# Reading a Helical Binder on a Winged-Helix Domain

The target is an ArnR1-like winged helix-turn-helix domain-containing protein from Sulfolobaceae. The binder is an 88-residue minibinder.

Target sequence: MKFSAVNELHVVWGIALLDKKVRVSLDKIIALLTALNDKGDLPLSESRKIVGDKTSHPVIIRVLERLKVIERYKKGKSHYIKLTELGKKVIAAYHELDKSIFE

Starting binder: QPPLTLETFAEILREAIENFKESGGSEEAVAAMEDIYTATIEVIENNPEDMSEKTYTLIFLKALLELLLIVAEEDDDDDDDWDDDWDD

The two are predicted to dock like this:
């Protein structure tokens, strides 16, 4: 029995389990990082619209900040978020996954 | 179009763990992240010829998601000043 088939099942299972346990989803995180990569820095309020869920949005922002994938700053009266260098690496790695999935 | 490599995955995971330490992550949480890092690297290194690019990338995403889980579970759930940012 090949290891790769068993390992693919484990990876898919881990993604599903994460969605259930932490009330965040990978697709919402990726949507946010993709928007930051494509459009540049975003107002915090715009990032909430992208995530589309009031409950998970603050969790997603805080988790990404703790890992320094994004940073927050204030410009005038508004708070903004931006990708860090690590965040750029993460979304670049995801682009390689996206190409693999299209096969 | 360079393929994803173990060095690329390792660099991303390592940097994330170091950033969590810098942000005040507990030693217990950091140790759990390092266990995930080690387990992920061992899986990849022990099976290099059996990996498709899809499997390789999914293993990386699983590891990253596990780091995210540790951060979310350690998070102090006190809200900051979100009220001003949420409303008109």
């Amino acid at each position: 029995m090949k290891f790769s088939a068993v390992n693919e099942l484990h990876v898919v299972w881990g993604i599903a389990l994460l969605d259930k346990k932490v009330r965040v989803s990978l697709d919402k995180i990726i949507a946010l990082l993709t928007a930051l990569n494509d459009k540049g820095d975003l107002p915090l309020s715009e990032s909430r619209k992208i995530v589309g869920d009031k409950t998970s949005h603050p969790v997603i922002i805080r988790v990404l900040e703790r890992l320094k994938v994004i940073e927050r700053y204030k410009k005038g009266k508004s708070h903004y978020i931006k990708l860090t260098e690590l965040g750029k690496k993460v979304i670049a790695a995801y682009h390689e996954l996206d190409k693999s999935i299209f096969e | 179009q360079p393929p994803l490599t173990l060095e690329t995955f390792a660099e991303i995971l390592r940097e994330a763990i170091e950033n969590f330490k810098e942000s005040g992550g507990s030693e217990e949480a950091v140790a759990a992240m390092e266990d995930i890092y080690t387990a992920t690297i061992e899986v990849i290194e022990n099976n290099p010829e059996d990996m498709s690019e899809k499997t390789y990338t999914l293993i990386f995403l699983k590891a990253l998601l596990e780091l995210l889980l540790i951060v979310a579970e350690e998070d102090d759930d006190d809200d900051d000043d979100w009220d001003d940012d949420w409303d008109d």

All the structures and outcomes here are computed, the outcomes from a model's own judgment of the interface; nothing was measured.

In the starting pose, two binder helices do most of the work. Helix 1 runs past the target's Leu67, Leu86 and Lys89, with Glu11 and Glu15 both paired to that lysine. Helix 3 lays a largely greasy face along the target, from Ala93 and Tyr94 to Val63 and Leu67. Helix 2 contributes little, and the acidic C-terminal tail places Trp82 and Trp86 near the target's His57 and Pro58. Each design below is compared with the baseline, the best design so far.

## 1. L61F and L69N

Both swaps are on helix 3. The binder's Leu61 rests on the target's Tyr94, and its Leu69 on the target's Leu18. This design is predicted to bind better than the baseline and replaces it. Phe61 now reaches Ala93, Tyr94 and Leu97, while Asn69 only grazes Val22, Arg23 and Val24. The larger aromatic ring probably helps by covering more greasy surface, but the two swaps came together and the pose moves, so neither can be credited alone.

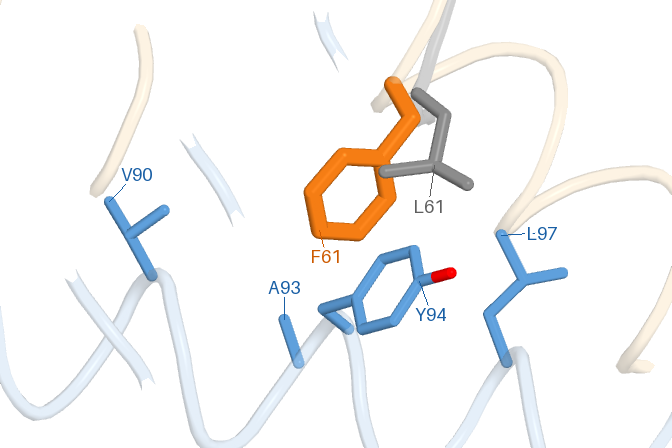
L61F near the target's Val90, Ala93, Tyr94 and Leu97; the old side chain is gray, the new one orange and the target's residues blue. The close-ups each come from a single predicted structure, whose polar contacts are dashed; a bond that most other predictions lack is treated as absent in the text.

## 2. F9M and I12T

On helix 1, the binder's Phe9 touches the target's Ala93, and Ile12 packs against Leu86 and Lys89. With both swaps, the design scores below the baseline, which stays. Met9 makes no lasting contact, and Thr12 keeps only Leu86. The likely cost is lost greasy contact, since threonine is smaller and more polar than isoleucine, though the shares of the two swaps are unknown.

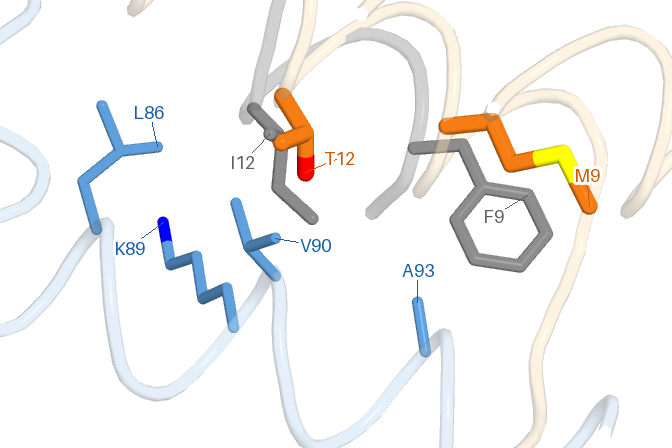
F9M and I12T beside the target's Leu86, Lys89, Val90 and Ala93.

## 3. P3Q

Pro3 lies in the binder's N-terminal loop and has no lasting contact with the target. The swap to glutamine scores level with the baseline, which is kept. Gln3 finds no partner either, so the interface has little reason to register the change.

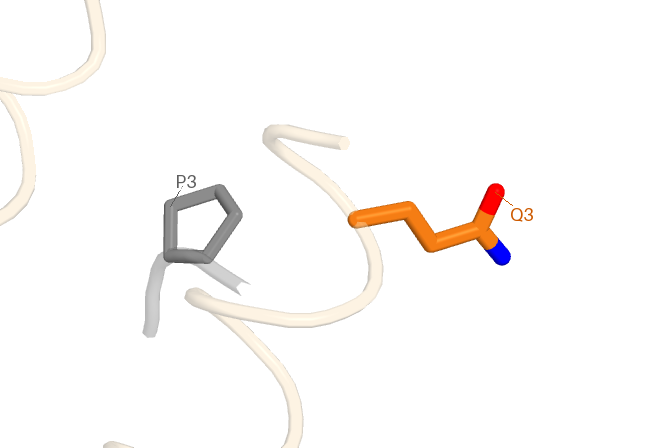
P3Q, with the old binder laid onto the new pose; no target residue is close enough to be drawn.

## 4. F9A and N19S

Phe9 returns to the test, this time as alanine. Its companion swap is at Asn19, also on helix 1, whose side chain hydrogen-bonds to the backbone of the target's Leu67 while packing on Leu67 and Lys68. The predicted binding is about the same, and the baseline stands. Ala9 loses the contact with Ala93, but Ser19 still packs on the same two residues and bonds to the backbone of Arg66 instead. The pose also shifts, trading some contacts for others, which may be why the losses do not show.

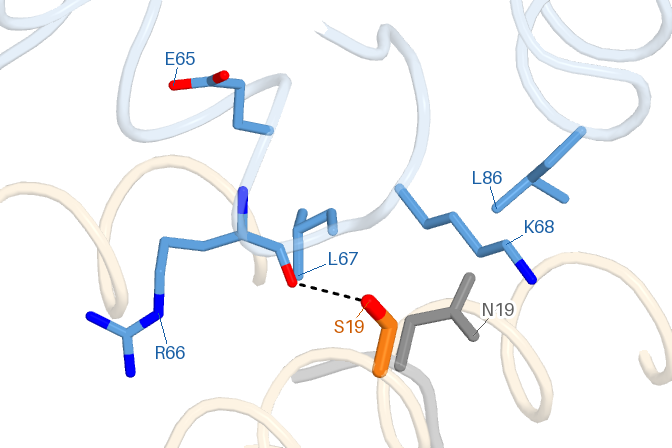
N19S near the target's Glu65, Arg66, Leu67, Lys68 and Leu86.

## 5. D75I

Near the end of helix 3, the binder's Asp75 packs on the target's Arg62 and forms a salt bridge with Arg66. Isoleucine gives up that charge pairing. The design is nevertheless predicted to bind better, and it becomes the baseline. Ile75 packs on Arg62 and Val63. A plausible reading is that greasy contact with Val63 and the arginine's carbon chain is worth more here than the salt bridge, especially as the binder's Glu74 can also pair with Arg66.

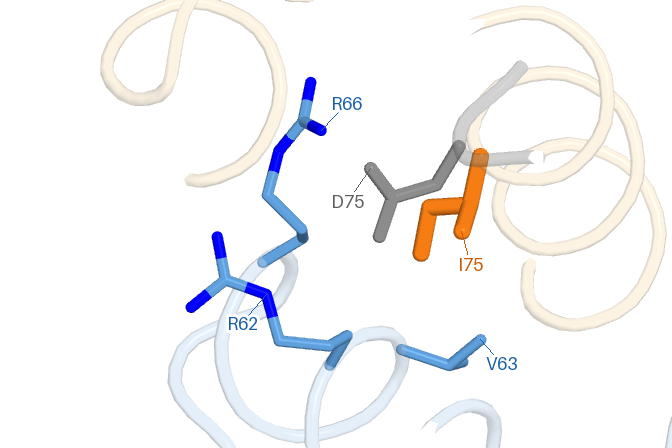
D75I with the target's Arg62, Val63 and Arg66.

## 6. L64R and I75D

The second swap restores the starting aspartate at 75, giving up Ile75's packing on Arg62 and Val63. The first puts arginine in place of Leu64, a helix 3 residue that packs on the target's Val90. This design scores far below the baseline, which is retained. Arg64 leaves Val90 for Leu67, Asp75 holds nothing steadily, and the pose shifts enough for Ile12 and Glu15 to lose their contacts with Leu86. Aspartate at 75 was only plainly worse in the previous comparison, so much of this larger drop probably comes from placing a charge where a greasy side chain had been.

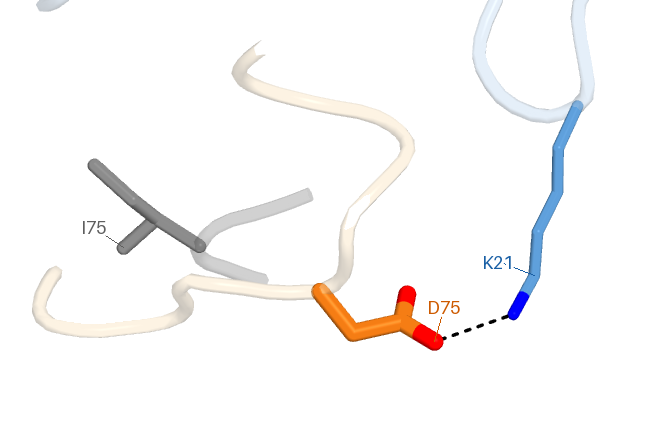
I75D near the target's Lys21, with the old binder laid onto the new pose.

## 7. F20M

Phe20, on helix 1, packs on the target's Arg66 and Leu67. As methionine, it leaves the prediction about where it was, and the baseline does not change. Met20 touches the same two residues. Methionine is also large and greasy, so an aromatic ring does not seem essential here.

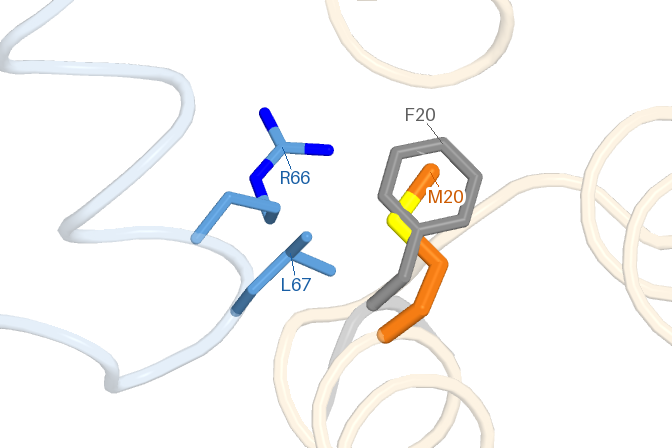
F20M against the target's Arg66 and Leu67.

## 8. I75V

This swap trims Ile75, which packs on the target's Arg62 and Val63, to valine. The design scores on a par with the baseline, which is kept. Val75 holds Arg62 but no longer Val63, while the tail rearranges and Asp80 gains a salt bridge with Arg62. Valine remains greasy, which may be most of what this position needs.

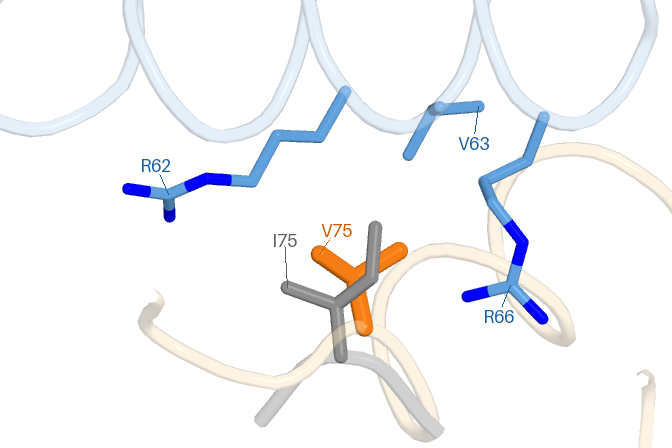
I75V beside the target's Arg62, Val63 and Arg66.

## 9. S23T and T57L

Ser23, at the end of helix 1, hydrogen-bonds through its side chain to the target's Arg66, both backbone and side chain. Thr57, on helix 3, packs on Leu97. Together the swaps are predicted to bind better, and this design is the new baseline. Thr23 keeps those bonds, adds one from its own backbone to Arg66, and also packs on Lys68. Leu57 covers Glu96 as well as Leu97. Both new side chains are bulkier and offer more contact, but their effects cannot be separated.

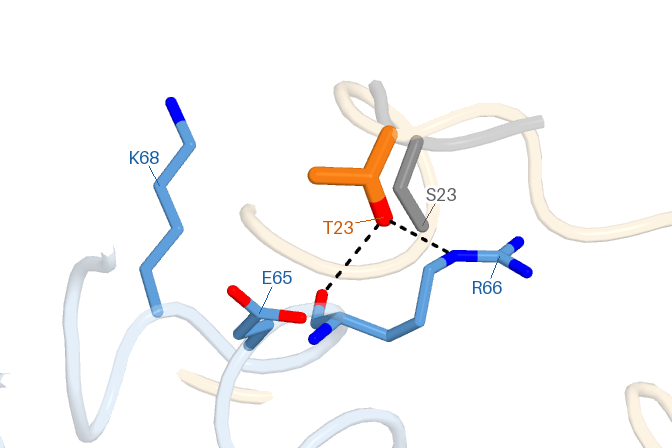
S23T near the target's Glu65, Arg66 and Lys68.

## 10. E15R and D88S

Glu15, on helix 1, packs on the target's Leu86 and pairs with Lys89. Asp88, the last residue of the tail, hydrogen-bonds to Ser45. Swapping both leaves the predicted binding about the same, so the baseline stays. Arg15 keeps Leu86 but loses the salt bridge, and Ser88 has no lasting contact. Losing these polar contacts might be expected to cost something, and the contacts do not explain why it doesn't.

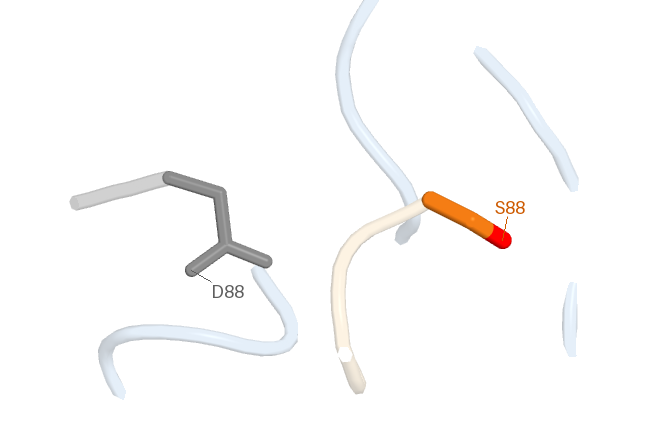
D88S, with the old binder laid onto the new pose; no target residue is close enough to be drawn.

## 11. F20L and A72K

Phe20 packs on the target's Arg66 and Leu67, and Ala72, on helix 3, sits against Arg23. The design with leucine and lysine here falls far below the baseline, which is unchanged. The model no longer settles on a reliable placement, so new contacts cannot be read. Lysine would bring positive charge towards Arg23, a likely source of repulsion, but F20L could also contribute.

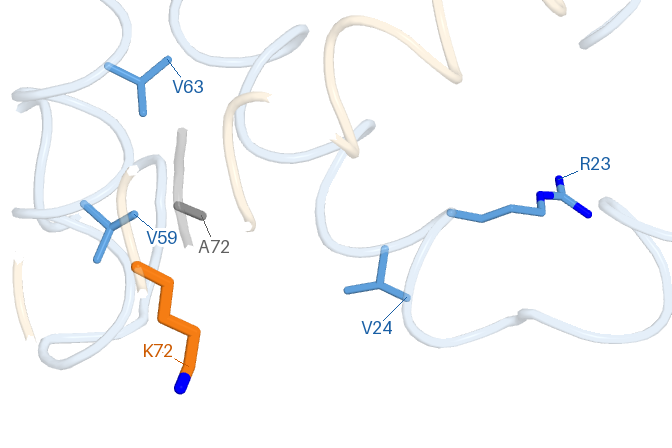
A72K near the target's Arg23, Val24, Val59 and Val63.

## 12. V71K

Val71 is in the middle of the helix 3 contact, packing on the target's Val63, Arg66 and Leu67. Replaced by lysine, it takes the design far below the baseline, which stays in place. Again no dependable pose emerges. This swap stands alone, so the drop belongs to it: lysine probably puts a positive charge among greasy neighbors and close to Arg66.

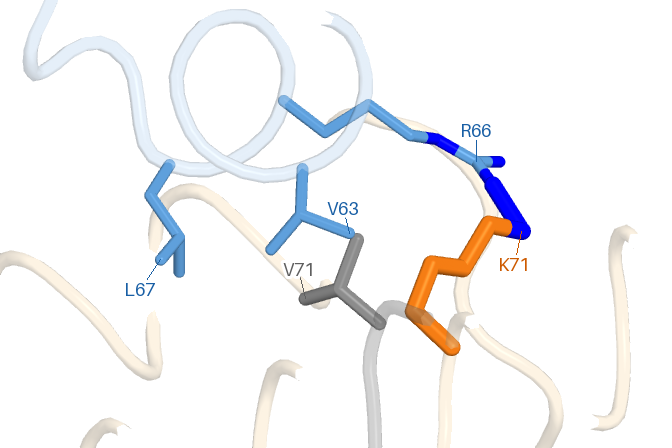
V71K with the target's Val63, Arg66 and Leu67.

## 13. D83E and D85N

Both swaps are in the acidic tail. Asp83 has no lasting contact, and Asp85 only brushes the target's Lys77. The design scores much as the baseline does, and the baseline is kept. Glu83 lightly meets Pro58, and Asn85 touches nothing steadily. With so little contact before or after, a flat result is unsurprising.

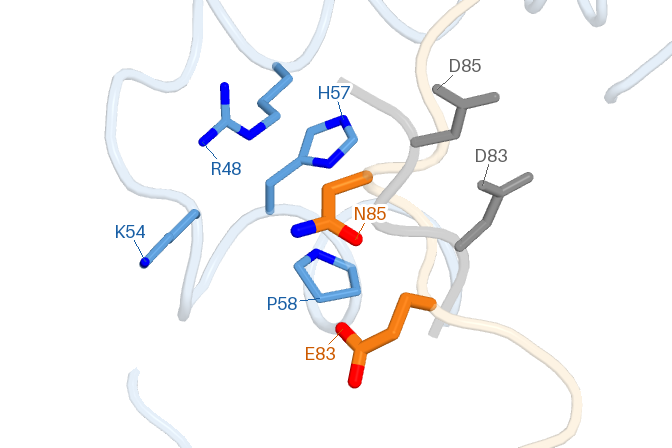
D83E and D85N near the target's Arg48, Lys54, His57 and Pro58, with the old binder laid onto the new pose.

## 14. E66W

Glu66, on helix 3, just reaches the target's Leu17. Tryptophan in its place neither raises nor lowers the prediction appreciably, and the baseline remains. Trp66 does pack on Trp13 and Leu17, and the binder's Ile59 gains Leu9. The contacts do not show why this added greasy surface brings no predicted gain.

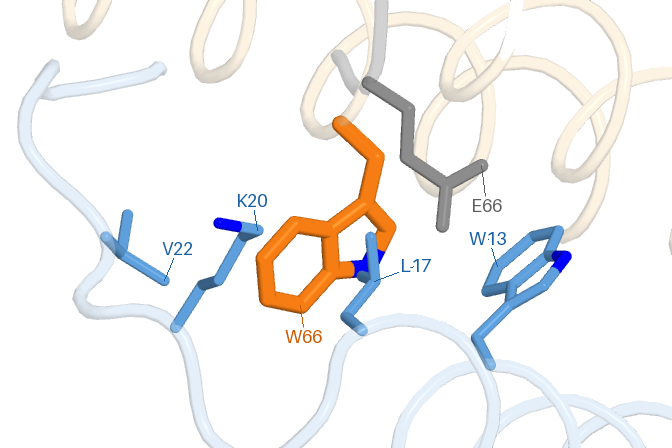
E66W beside the target's Trp13, Leu17, Lys20 and Val22.

## 15. N69E

In the current pose, Asn69 packs on the target's Val22 and its side chain hydrogen-bonds to the backbone of Lys21 and Arg23. Glutamate scores about even with it, so the baseline holds. Glu69 packs on Val22, Arg23 and Val24 and bonds to the backbone of the last two. Both side chains are polar and can hydrogen-bond, which may be why they are interchangeable here.

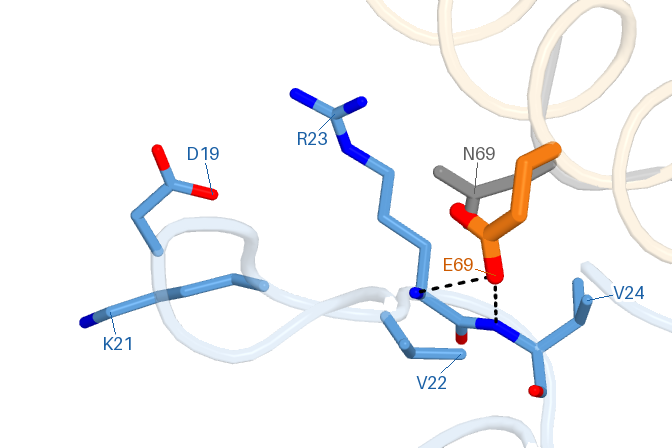
N69E near the target's Asp19, Lys21, Val22, Arg23 and Val24.

## 16. E22D and D84E

Glu22, on helix 1, forms a salt bridge with the target's Lys68, while Asp84, in the tail, has no lasting contact. The design is predicted to bind about as well as the baseline, which is not replaced. Asp22 barely meets Lys68, probably because its side chain is shorter, and Glu84 still finds no partner. That salt bridge seems to add little to the prediction.

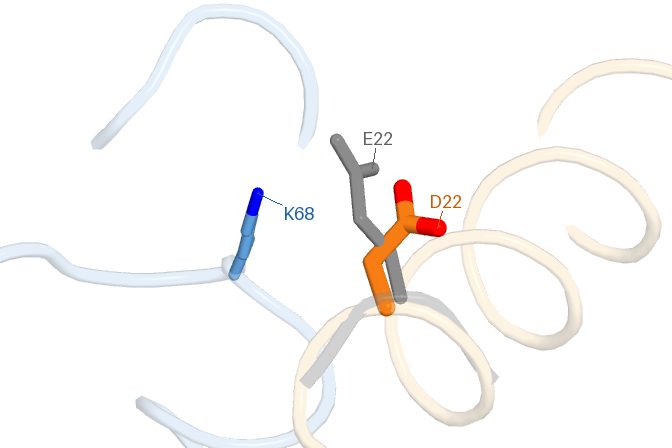
E22D and the target's Lys68.

## 17. D84E

Here the tail swap is made alone, at a residue with no steady hold on the target. The outcome is level, and the baseline stays. Glu84 is as unattached as Asp84 was, and the negative charge is the same.

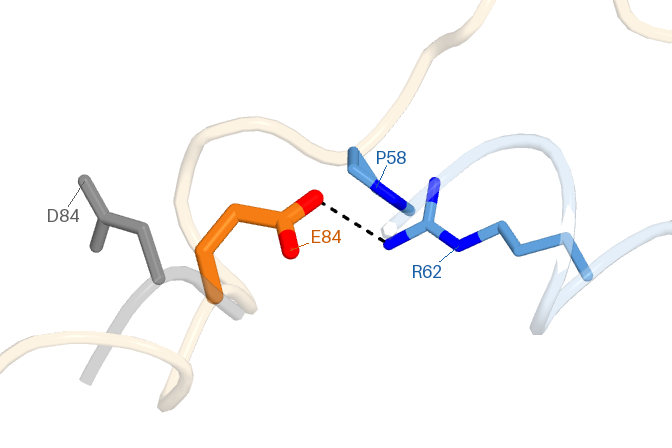
D84E near the target's Pro58 and Arg62, with the old binder laid onto the new pose.

## 18. L4F and D81E

Leu4, in the N-terminal loop, packs on the target's Ala93 and Glu96. Asp81, in the tail, only skims Arg62. With both swapped, the design scores about the same, and the baseline is retained. Phe4 packs on the same two residues, and Glu81 has no steady contact. One greasy side chain has replaced another at position 4, so the similar result is reasonable.

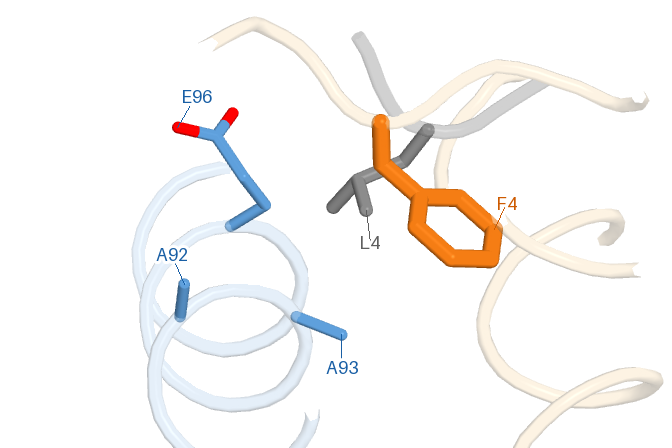
L4F with the target's Ala92, Ala93 and Glu96.

## 19. G25S and L64M

Gly25, in the loop after helix 1, lightly touches the target's Arg66, and Leu64 packs on Val90. This design scores far below the baseline, which is kept. The model finds no trustworthy pose, so the new contacts are unknown. Methionine is also greasy, so chemistry alone does not explain the fall, and either swap could be responsible.

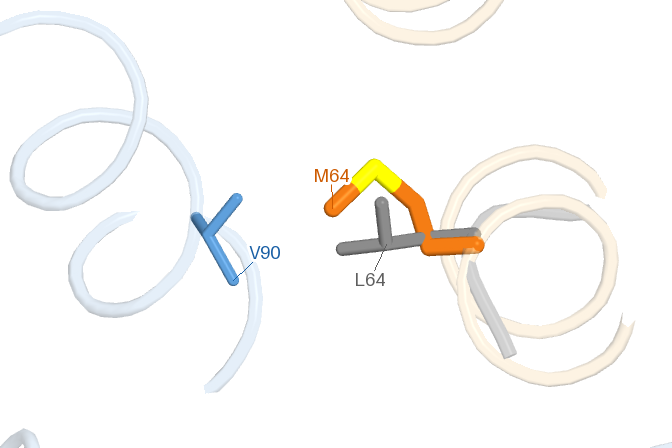
L64M near the target's Val90.

## The best design

The best design is the one from section 9, carrying L61F, L69N, D75I, S23T and T57L. It is predicted to bind far better than the starting binder.

Final binder: QPPLTLETFAEILREAIENFKETGGSEEAVAAMEDIYTATIEVIENNPEDMSEKTYLLIFFKALLELLNIVAEEIDDDDDDWDDDWDD

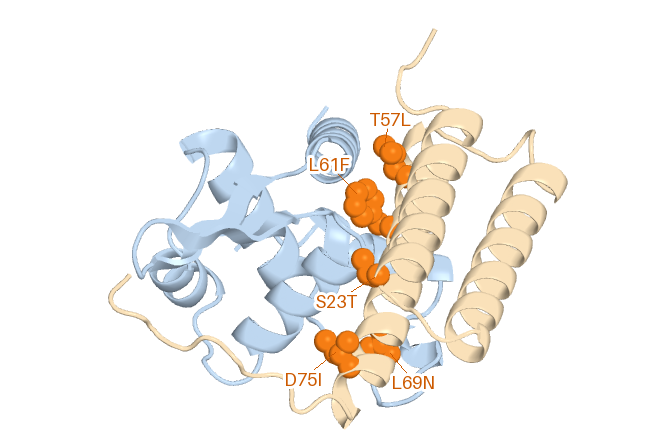
The whole final complex, with the target in pale blue, the binder in pale orange, and the side chains that differ from the start as orange spheres.

## What this target wants from a binder

The predictions favor a greasy helix 3 laid along the target. Val71 is the clearest case: it packs on Val63, Arg66 and Leu67, and lysine alone ruins the prediction. Position 75 favors isoleucine or valine over aspartate, even at the cost of a salt bridge. Phe61 and Leu57 extend the contact to Leu97, although each arrived with another swap. Leu64, against Val90, is best left alone: both designs that changed it fell far, though each carried a second swap.

At the edges, polar side chains have a place. Asparagine and glutamate serve equally at 69, where they can bond to the target's backbone, and threonine at 23 holds Arg66. On helix 1, a large greasy residue suits position 20, with phenylalanine and methionine level, and Ile12 seems worth keeping.

What to avoid, above all, is positive charge on the helix 3 face, near the target's Arg23 and Arg66. Lysine at 71 shows this directly; lysine at 72 and arginine at 64 point the same way, with less certainty. The tested changes in the acidic tail make little predicted difference, so the predictions favor putting design effort into the helices.